Researcher: The target is a DUF1858 domain-containing protein from Dysgonomonas, with this sequence: MDTQLDINLQTKVAEMLDHYPQLEEVLLELSPSFAKLKNPILRKTIARVATLKQISEIARLNPGELISSLRKKANLCPANTNTEESHKFLPQPEWVNEEIVIETFDVCPILNEGKSPMKQIIEKSQSLKAEQILKIVTPFVPVPIIDILKAKEYKYWSKSNNNLIETYIIKE

The starting nanobody, numbered sequentially along its chain, is: QVQLVESGGGLVQPGGRLRLSCAASGFTFSKAFMQWYRQSPGTERELVAAISNDGLNTDYGDSVKGRFTISRDNAKTTVYLEMNSLKPEDTATYYCSAFVDWDDYWGRGTQVTVSS

Predicted structure:
Amino acid sequence: MDTQLDINLQTKVAEMLDHYPQLEEVLLELSPSFAKLKNPILRKTIARVATLKQISEIARLNPGELISSLRKKANLCPANTNTEESHKFLPQPEWVNEEIVIETFDVCPILNEGKSPMKQIIEKSQSLKAEQILKIVTPFVPVPIIDILKAKEYKYWSKSNNNLIETYIIKE
Amino acid sequence: QVQLVESGGGLVQPGGRLRLSCAASGFTFSKAFMQWYRQSPGTERELVAAISNDGLNTDYGDSVKGRFTISRDNAKTTVYLEMNSLKPEDTATYYCSAFVDWDDYWGRGTQVTVSS
């Protein structure tokens, strides 16, 4: 599964279910009231304008737990609602160049297994040659990893993209 | 005692415009998703427009996109339908509907007739 509709509090219910039909089962497990979305009229009207935040309020569910359950079933990274506050990221430096990215490492499968990606990120960073970039994708700013890389004199830069954090790592 | 009272219907010439209003009471309006439906003789009721409780998301039936606009005023507990470029095909009874707390409520409708 390679295409990615993000699942967050602003995602429309109908759009999500059209893209990830398996999530209807998750909704029903969280609240029997979601069986009302089997009504075609409600599905074609309310679900097209209602966000996950709004439907969580109607169903009296914790919105964070709702999003986490839906993202897990859709095989997406765990959500981090603090990415909007991460708009403090520095402007893109000149050394960041997608053409020299030799690997994009997505840690979501590792995190979904309850494991730490730290060892693999360090090993991949240490394998970099001059003018090669490692790109890692995380659900939040990977502060412990950044601290280690700074101590080893790597350069890094992070940006927010589609509720994920992309960190570019280069060896001097 | 939920009440939805539609007004603003009437007879209008093709190409004309009308504004429908729906005054709501008996529930927390700011929690309600509001819709307009219409029904012509010999047809099933069809969605015209829908608007989310905070007013930020709207959707329209294909036959009215670009001509009709739904809006709401939460302070006046009223939802509106601006109808422009009216066609004889828009002739129908127009119903206001509210969805709140997994229940839907309906007004009694207002007649719109587009004829020369």
């Amino acid at each position: 599964m390679d295409t990615q509709l993000d699942i967050n509090l602003q995602t429309k219910v109908a759009e999500m279910l059209d893209h990830y039909p398996q999530l209807e089962e998750v909704l029903l497990e969280l609240s029997p009231s979601f069986a009302k979305l089997k009504n075609p009229i409600l599905r074609k009207t309310i679900a097209r304008v209602a966000t996950l935040k709004q439907i969580s309020e109607i169903a009296r569910l914790n919105p964070g737990e709702l999003i986490s359950s839906l993202r897990k079933k859709a095989n997406l990274c765990p959500a981090n609602t603090n990415t909007e506050e991460s708009h403090k990221f520095l402007p893109q430096p000149e050394w960041v160049n997608e053409e020299i990215v030799i690997e994009t490492f997505d840690v979501c499968p590792i995190l979904n297994e309850g494991k730490s990606p730290m060892k693999q990120i360090i090993e991949k960073s240490q394998s970099l040659k001059a003018e090669q970039i490692l790109k890692i994708v995380t659900p939040f700013v990977p502060v412990p990893i950044i601290d280690i890389l700074k101590a080893k004199e790597y350069k890094y830069w992070s940006k927010s993209n589609n509720n994920l954090i992309e960190t570019y790592i280069i060896k001097e | 005692q939920v009440q939805l009272v539609e007004s603003g219907g009437g007879l209008v010439q093709p190409g004309g415009r009308l504004r429908l209003s729906c005054a709501a009471s008996g529930f927390t309006f700011s929690k309600a998703f509001m819709q307009w439906y219409r029904q012509s003789p010999g047809t099933e009721r069809e969605l015209v427009a829908a608007i989310s409780n905070d007013g930020l998301n709207t959707d329209y039936g294909d036959s009215v996109k670009g001509r009709f606009t739904i809006s709401r005023d939460n302070a006046k507990t009223t939802v509106y339908l601006e109808m422009n470029s009216l066609k004889p095909e828009d002739t129908a009874t127009y119903y206001c509907s509210a969805f709140v707390d997994w229940d839907d409520y309906w007004g009694r409708g207002t007649q719109v007739t587009v004829s020369s």

Modeller: All structures and binding effects here are computed estimates, which only experiments could confirm.

Researcher: The first mutant swaps the binder's phenylalanine 33 to methionine in CDR1 and aspartate 54 to leucine in CDR2. Phe33 lies against target Ile46, Val49, Ala50 and Gln54, and Asp54 hydrogen-bonds to that glutamine. What happens?

Modeller: The modelled interface deteriorates sharply, and no reliable pose emerges. Losing either the broad aromatic surface or the hydrogen bond could be responsible. The starting design remains our reference.

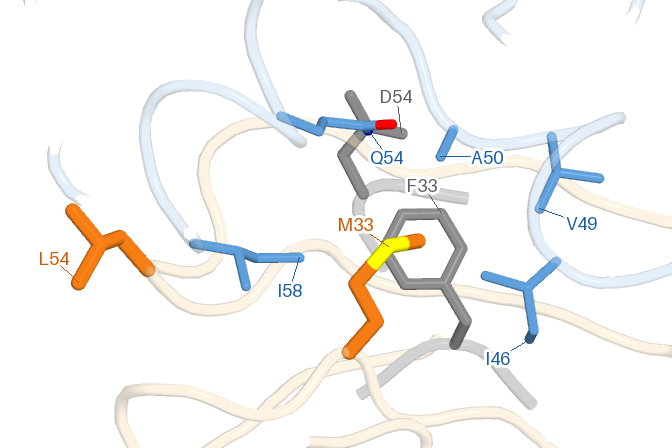
Binder swaps phenylalanine 33 to methionine and aspartate 54 to leucine near target Ile46, Val49 and Gln54, with old side chains gray, new ones orange and target residues blue. Throughout, dashed lines are the polar contacts of just the one model drawn; some don't hold up in repeat predictions, and the text doesn't count them.

Researcher: What about asparagine 57 to tryptophan, in CDR2? The asparagine hydrogen-bonds to target Lys12 and rests against both it and Val49.

Modeller: Predicted affinity decreases steeply, and the binder's placement becomes uncertain. Tryptophan lacks the amide oxygen that can accept a hydrogen bond from lysine, which may be the cost.

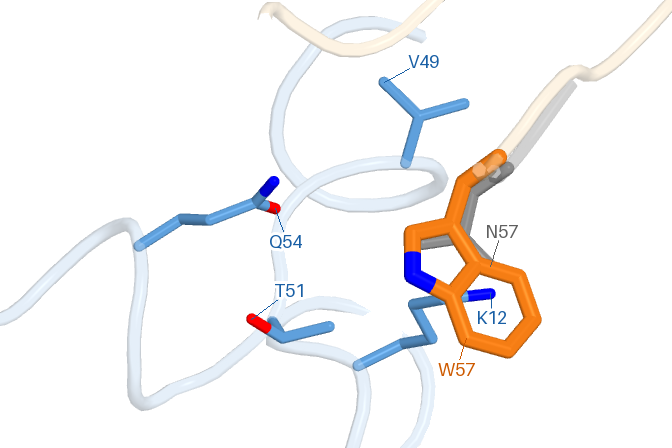
Asparagine 57 to tryptophan, beside target Lys12 and Val49.

Researcher: Next are serine 52 to phenylalanine and aspartate 59 to leucine, both in CDR2. Ser52 grazes target Val49 and Gln54, while Asp59 lies against target Arg48 in a salt bridge.

Modeller: The pair is predicted to destabilize the complex severely, leaving no dependable structure. One swap adds bulk and the other removes a charge, and this mutant cannot separate their effects.

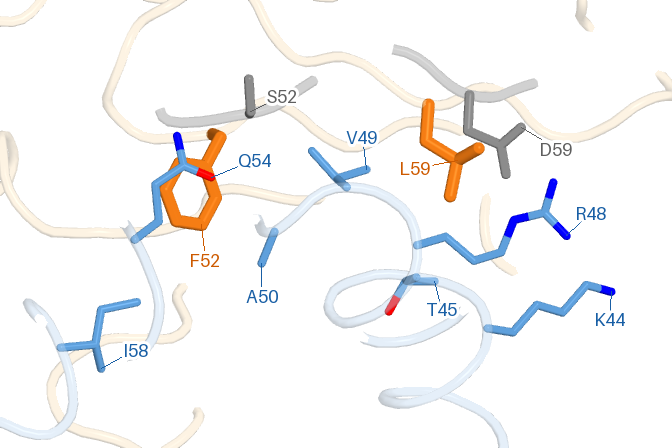
Serine 52 to phenylalanine and aspartate 59 to leucine, near target Arg48, Val49 and Gln54.

Researcher: And isoleucine 51 to valine? That CDR2 residue only brushes target Val49.

Modeller: Predicted affinity is essentially unchanged, so the reference stays. Valine makes the same marginal contact, suggesting the missing carbon does little for the interface.

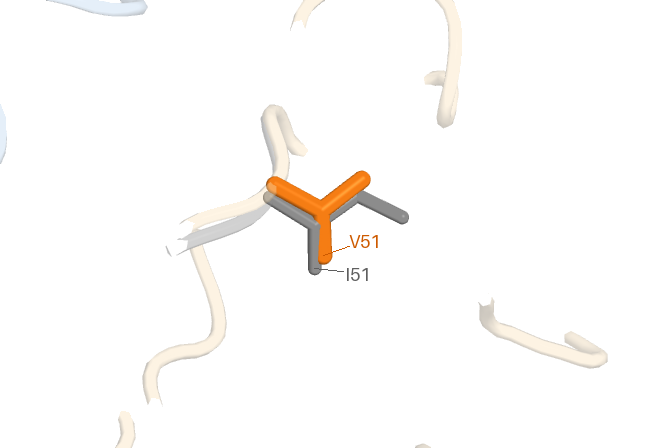
Isoleucine 51 to valine, with no target residue near enough to draw.

Researcher: Suppose we swap serine 52 to tyrosine alone, at that light contact with target Val49 and Gln54.

Modeller: That is predicted to diminish binding greatly, with no trustworthy pose. A residue that makes little contact may still have little room, and the ring probably crowds the target.

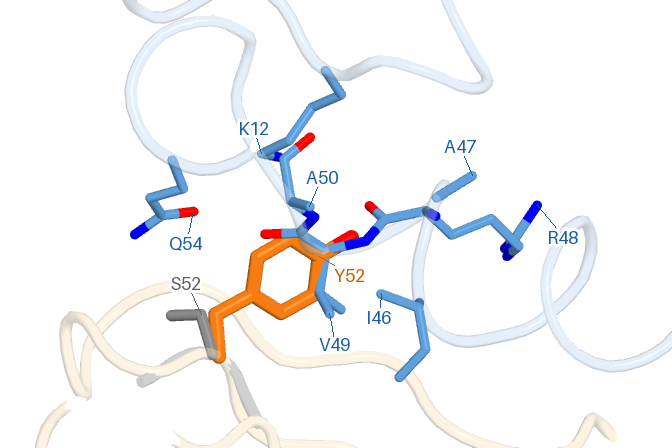
Serine 52 to tyrosine, overlaid on the reference pose near target Val49 and Gln54.

Researcher: How about aspartate 59 to tryptophan with phenylalanine 99 to tyrosine? Asp59 pairs with target Arg48, and Phe99, in CDR3, sits against target Leu42 and Ile46.

Modeller: The modelled interface deteriorates badly, and the arrangement is unresolved. Tryptophan may be too bulky beside the arginine, or the tyrosine hydroxyl may suit its nonpolar neighbours poorly. Neither swap can be singled out.

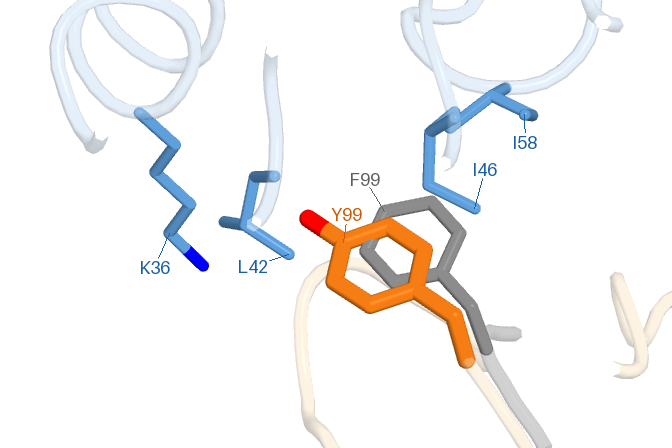
Phenylalanine 99 to tyrosine, near target Leu42 and Ile46.

Researcher: What does asparagine 57 to isoleucine do, where the amide meets target Lys12 and Val49?

Modeller: Predicted affinity decreases, though less than with tryptophan, and again the pose is uncertain. Neither replacement can accept the lysine's hydrogen bond, so polarity seems to matter here as well as size.

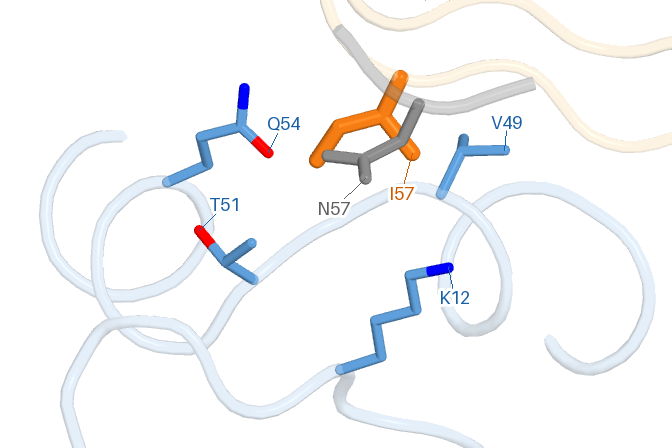
Asparagine 57 to isoleucine, beside target Lys12 and Val49.

Researcher: Then aspartate 54 to histidine, replacing a hydrogen-bond partner of target Gln54?

Modeller: It is predicted to destabilize the complex strongly, and no convincing pose remains. Histidine can form hydrogen bonds, but its ring probably cannot reproduce the geometry or charge of the short carboxylate.

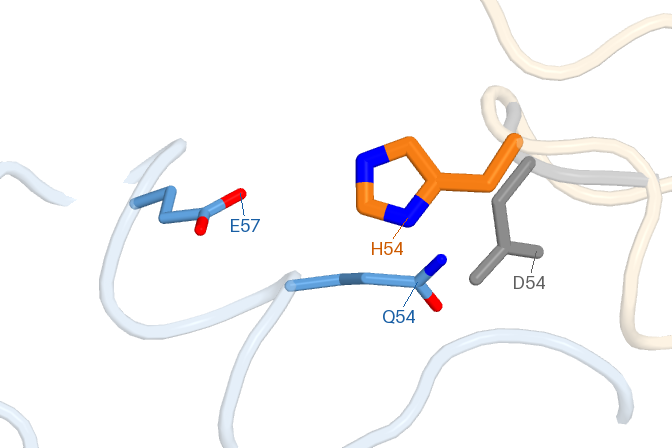
Aspartate 54 to histidine, near target Gln54 and Glu57.

Researcher: Now take glutamine 35 to methionine in CDR1 and asparagine 53 to valine in CDR2. Gln35 touches target Ile46, and Asn53 hydrogen-bonds to target Gln54.

Modeller: The modelled interface improves, and this mutant becomes the reference, with both swaps. Met35 keeps the contact with target Ile46, while Val53 rests against target Gln54 without the hydrogen bond. Methionine plausibly suits an isoleucine neighbour better than a polar amide does, but the gain belongs to the pair.

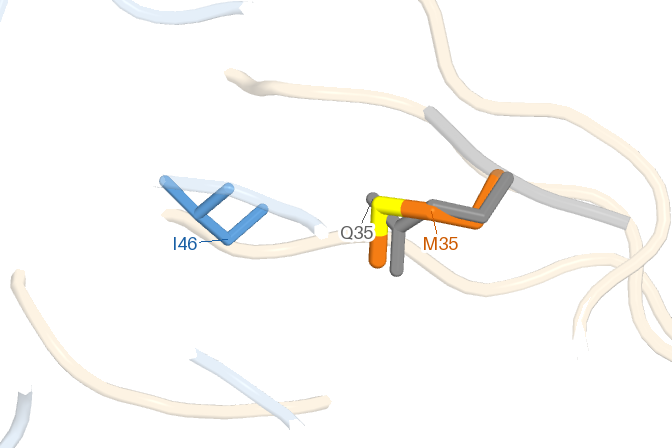
Glutamine 35 to methionine, beside target Ile46.

Researcher: On that reference, what about aspartate 59 to leucine alone, at the salt bridge with target Arg48?

Modeller: This is predicted to boost binding, so Leu59 joins the reference. The salt bridge goes, but leucine still lies against the arginine, perhaps using its hydrocarbon stem while avoiding the cost of stripping water from a carboxylate. That points to Phe52 as the trouble in the earlier pair, although the background differs.

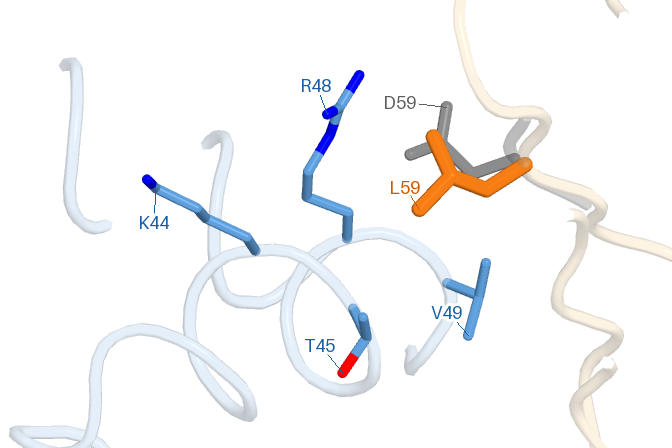
Aspartate 59 to leucine, near target Thr45 and Arg48.

Researcher: And serine 52 to leucine? In this reference the serine sits against target Val49.

Modeller: Predicted affinity decreases drastically, with no credible pose. Leucine would ordinarily suit a valine neighbour, so lack of space is the likelier explanation, as with the rings.

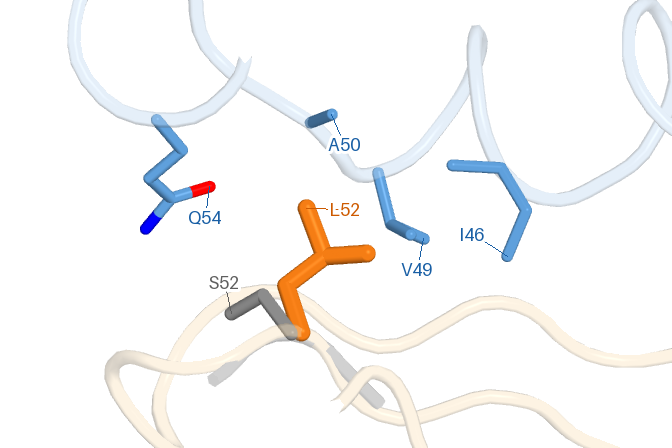
Serine 52 to leucine, overlaid on the reference pose near target Val49 and Gln54.

Researcher: Consider phenylalanine 33 to tyrosine together with phenylalanine 99 to tyrosine. Phe33 now contacts target Ile46, Val49, Ala50, Gln54 and Ile58, and Phe99 contacts target Leu42 and Ile46.

Modeller: Together they are predicted to diminish binding heavily, and the binder has no well-defined position. Each adds a hydroxyl in largely hydrophobic surroundings, where it could lack a partner.

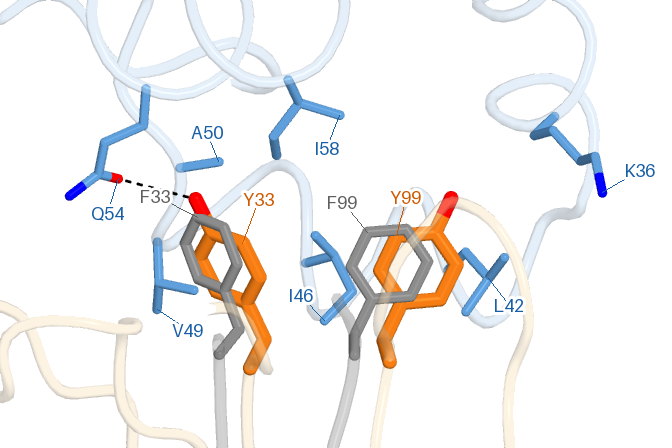
Phenylalanine 33 to tyrosine and phenylalanine 99 to tyrosine, around target Leu42, Ile46, Val49 and Ile58.

Researcher: What if we make only phenylalanine 33 to tyrosine, against that same target patch around Ile46 and Val49?

Modeller: The modelled interface again deteriorates sharply, without a reliable pose. This swap is enough by itself, suggesting a snug site that wants an unadorned ring. The separate effect of Tyr99 remains unknown.

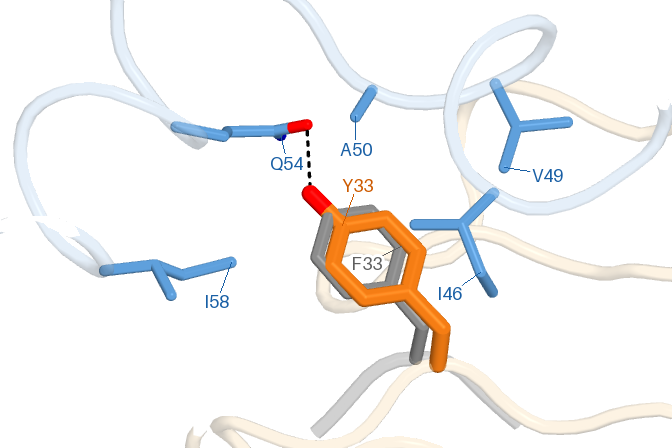
Phenylalanine 33 to tyrosine, among target Ile46, Val49, Ala50, Gln54 and Ile58.

Researcher: How does serine 52 to tyrosine fare on the current reference, where the serine touches target Val49?

Modeller: Once more it is predicted to destabilize the complex severely, leaving the pose undetermined. The swaps adopted elsewhere apparently make no extra room here.

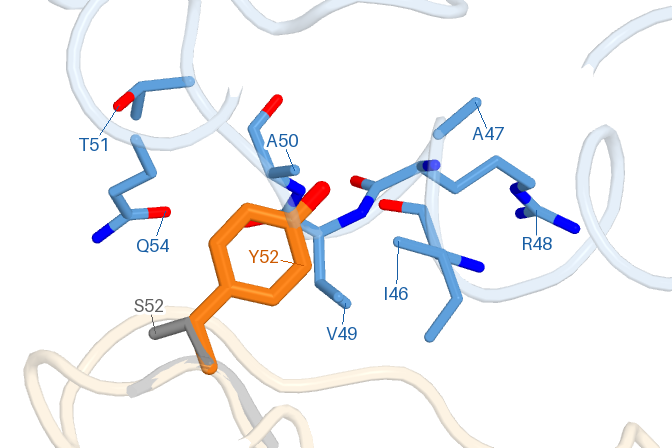
Serine 52 to tyrosine, overlaid on the reference pose near target Arg48, Val49 and Gln54.

Researcher: What about leucine 59 to tyrosine, where leucine leans on target Arg48?

Modeller: There is a large decrease in predicted affinity. Tyrosine keeps the contact and adds a hydrogen bond to the arginine, but binder Met35 shifts from target Ile46 to Thr45, and Trp102 in CDR3 loses its contact and backbone hydrogen bond with target Lys36. The ring may nudge the whole binder out of place, outweighing the local gain.

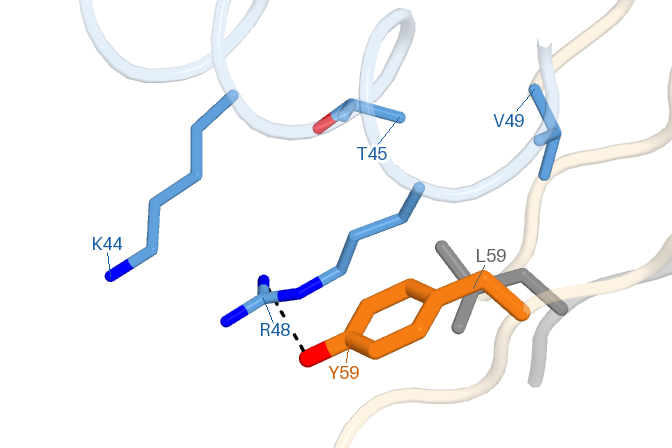
Leucine 59 to tyrosine, near target Thr45 and Arg48.

Researcher: Next is alanine 50 to isoleucine, in CDR2. The alanine hardly reaches target Val49.

Modeller: The swap is predicted to stabilize the complex, and it enters the reference. Ile50 nestles against target Thr45 and Val49, probably filling space that alanine leaves empty. That seems to outweigh losing binder Phe33's contact with target Ile58, framework Leu47's contact with target Thr45, and Trp102's backbone hydrogen bond to target Lys36.

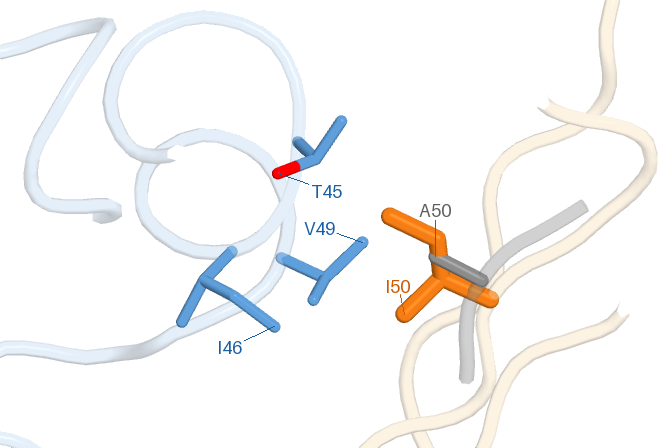
Alanine 50 to isoleucine, beside target Thr45, Ile46 and Val49.

Researcher: With Ile50 in place, what does leucine 59 to aspartate do at the contact with target Arg48?

Modeller: The modelled interface deteriorates, so Leu59 stays. The salt bridge returns, binder Leu47 regains target Thr45, and Ile50 reaches target Ile46. Those additions don't explain the decline, but leucine now beats aspartate in two backgrounds, supporting a preference for nonpolar packing here.

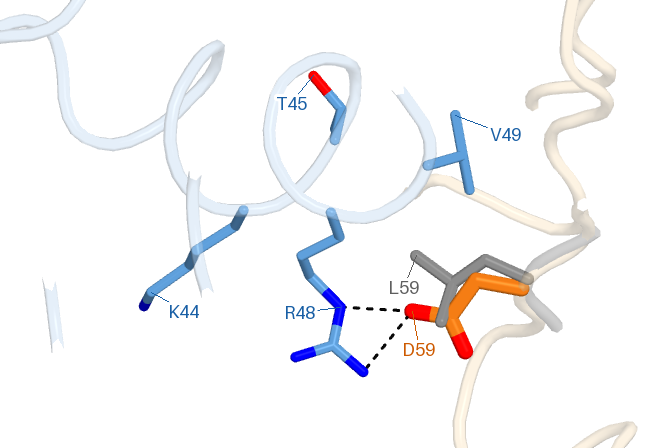
Leucine 59 to aspartate, near target Thr45 and Arg48.

Researcher: And aspartate 104 to isoleucine, in CDR3? The aspartate has no consistent contact with the target.

Modeller: Predicted affinity holds about level, and the swap is not kept. Ile104 meets target Leu42, and binder Trp102 picks up target Leu37, but these contacts may be too peripheral to matter.

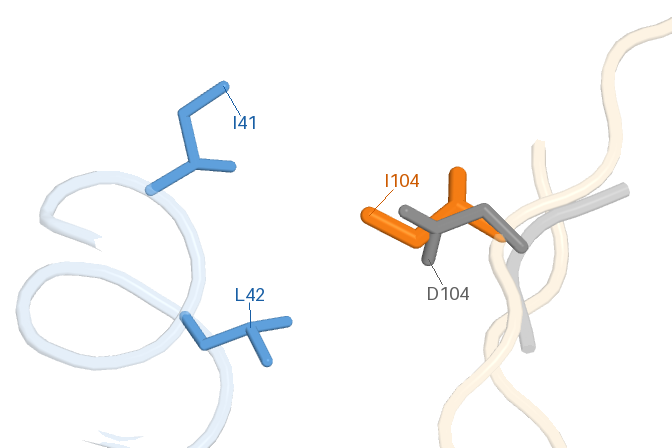
Aspartate 104 to isoleucine, near target Ile41 and Leu42.

Researcher: Which design is best overall?

Modeller: The one carrying glutamine 35 to methionine, alanine 50 to isoleucine, asparagine 53 to valine and aspartate 59 to leucine. Its predicted affinity increases greatly over the start, though the modelled interface is only moderately certain. Its sequence is: QVQLVESGGGLVQPGGRLRLSCAASGFTFSKAFMMWYRQSPGTERELVAIISVDGLNTLYGDSVKGRFTISRDNAKTTVYLEMNSLKPEDTATYYCSAFVDWDDYWGRGTQVTVSS

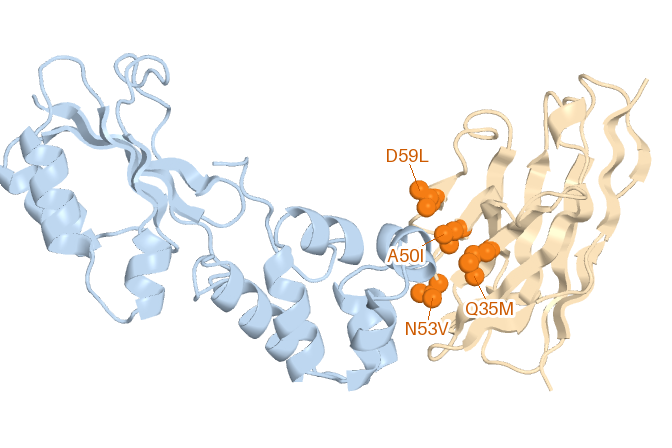
The whole final complex, with the target pale blue, the binder pale orange and side chains that differ from the start as orange spheres.

Researcher: So what does this target want from a binder?

Modeller: The predictions favor close nonpolar packing on its helical surface. Binder Phe33 covers target Ile46, Val49, Ala50 and Gln54, and Phe99 covers target Leu42 and Ile46. Binder Trp102, never swapped, spans target Ser33, Phe34, Lys36, Ile55 and Ile58. Around these rings, medium-sized hydrophobic side chains are favored: Ile50 against target Thr45 and Val49, Leu59 against target Arg48 and, judged only as a pair, Met35 against target Ile46 with Val53 against target Gln54.

They also favor keeping binder Asp54 and Asn57 as compact polar partners for target Gln54 and Lys12, respectively. The things to avoid in the binder are a bulky replacement for Ser52, a hydroxyl on Phe33, and tyrosine or aspartate at position 59, where even an added hydrogen bond or salt bridge is predicted to do less for binding than leucine's fit.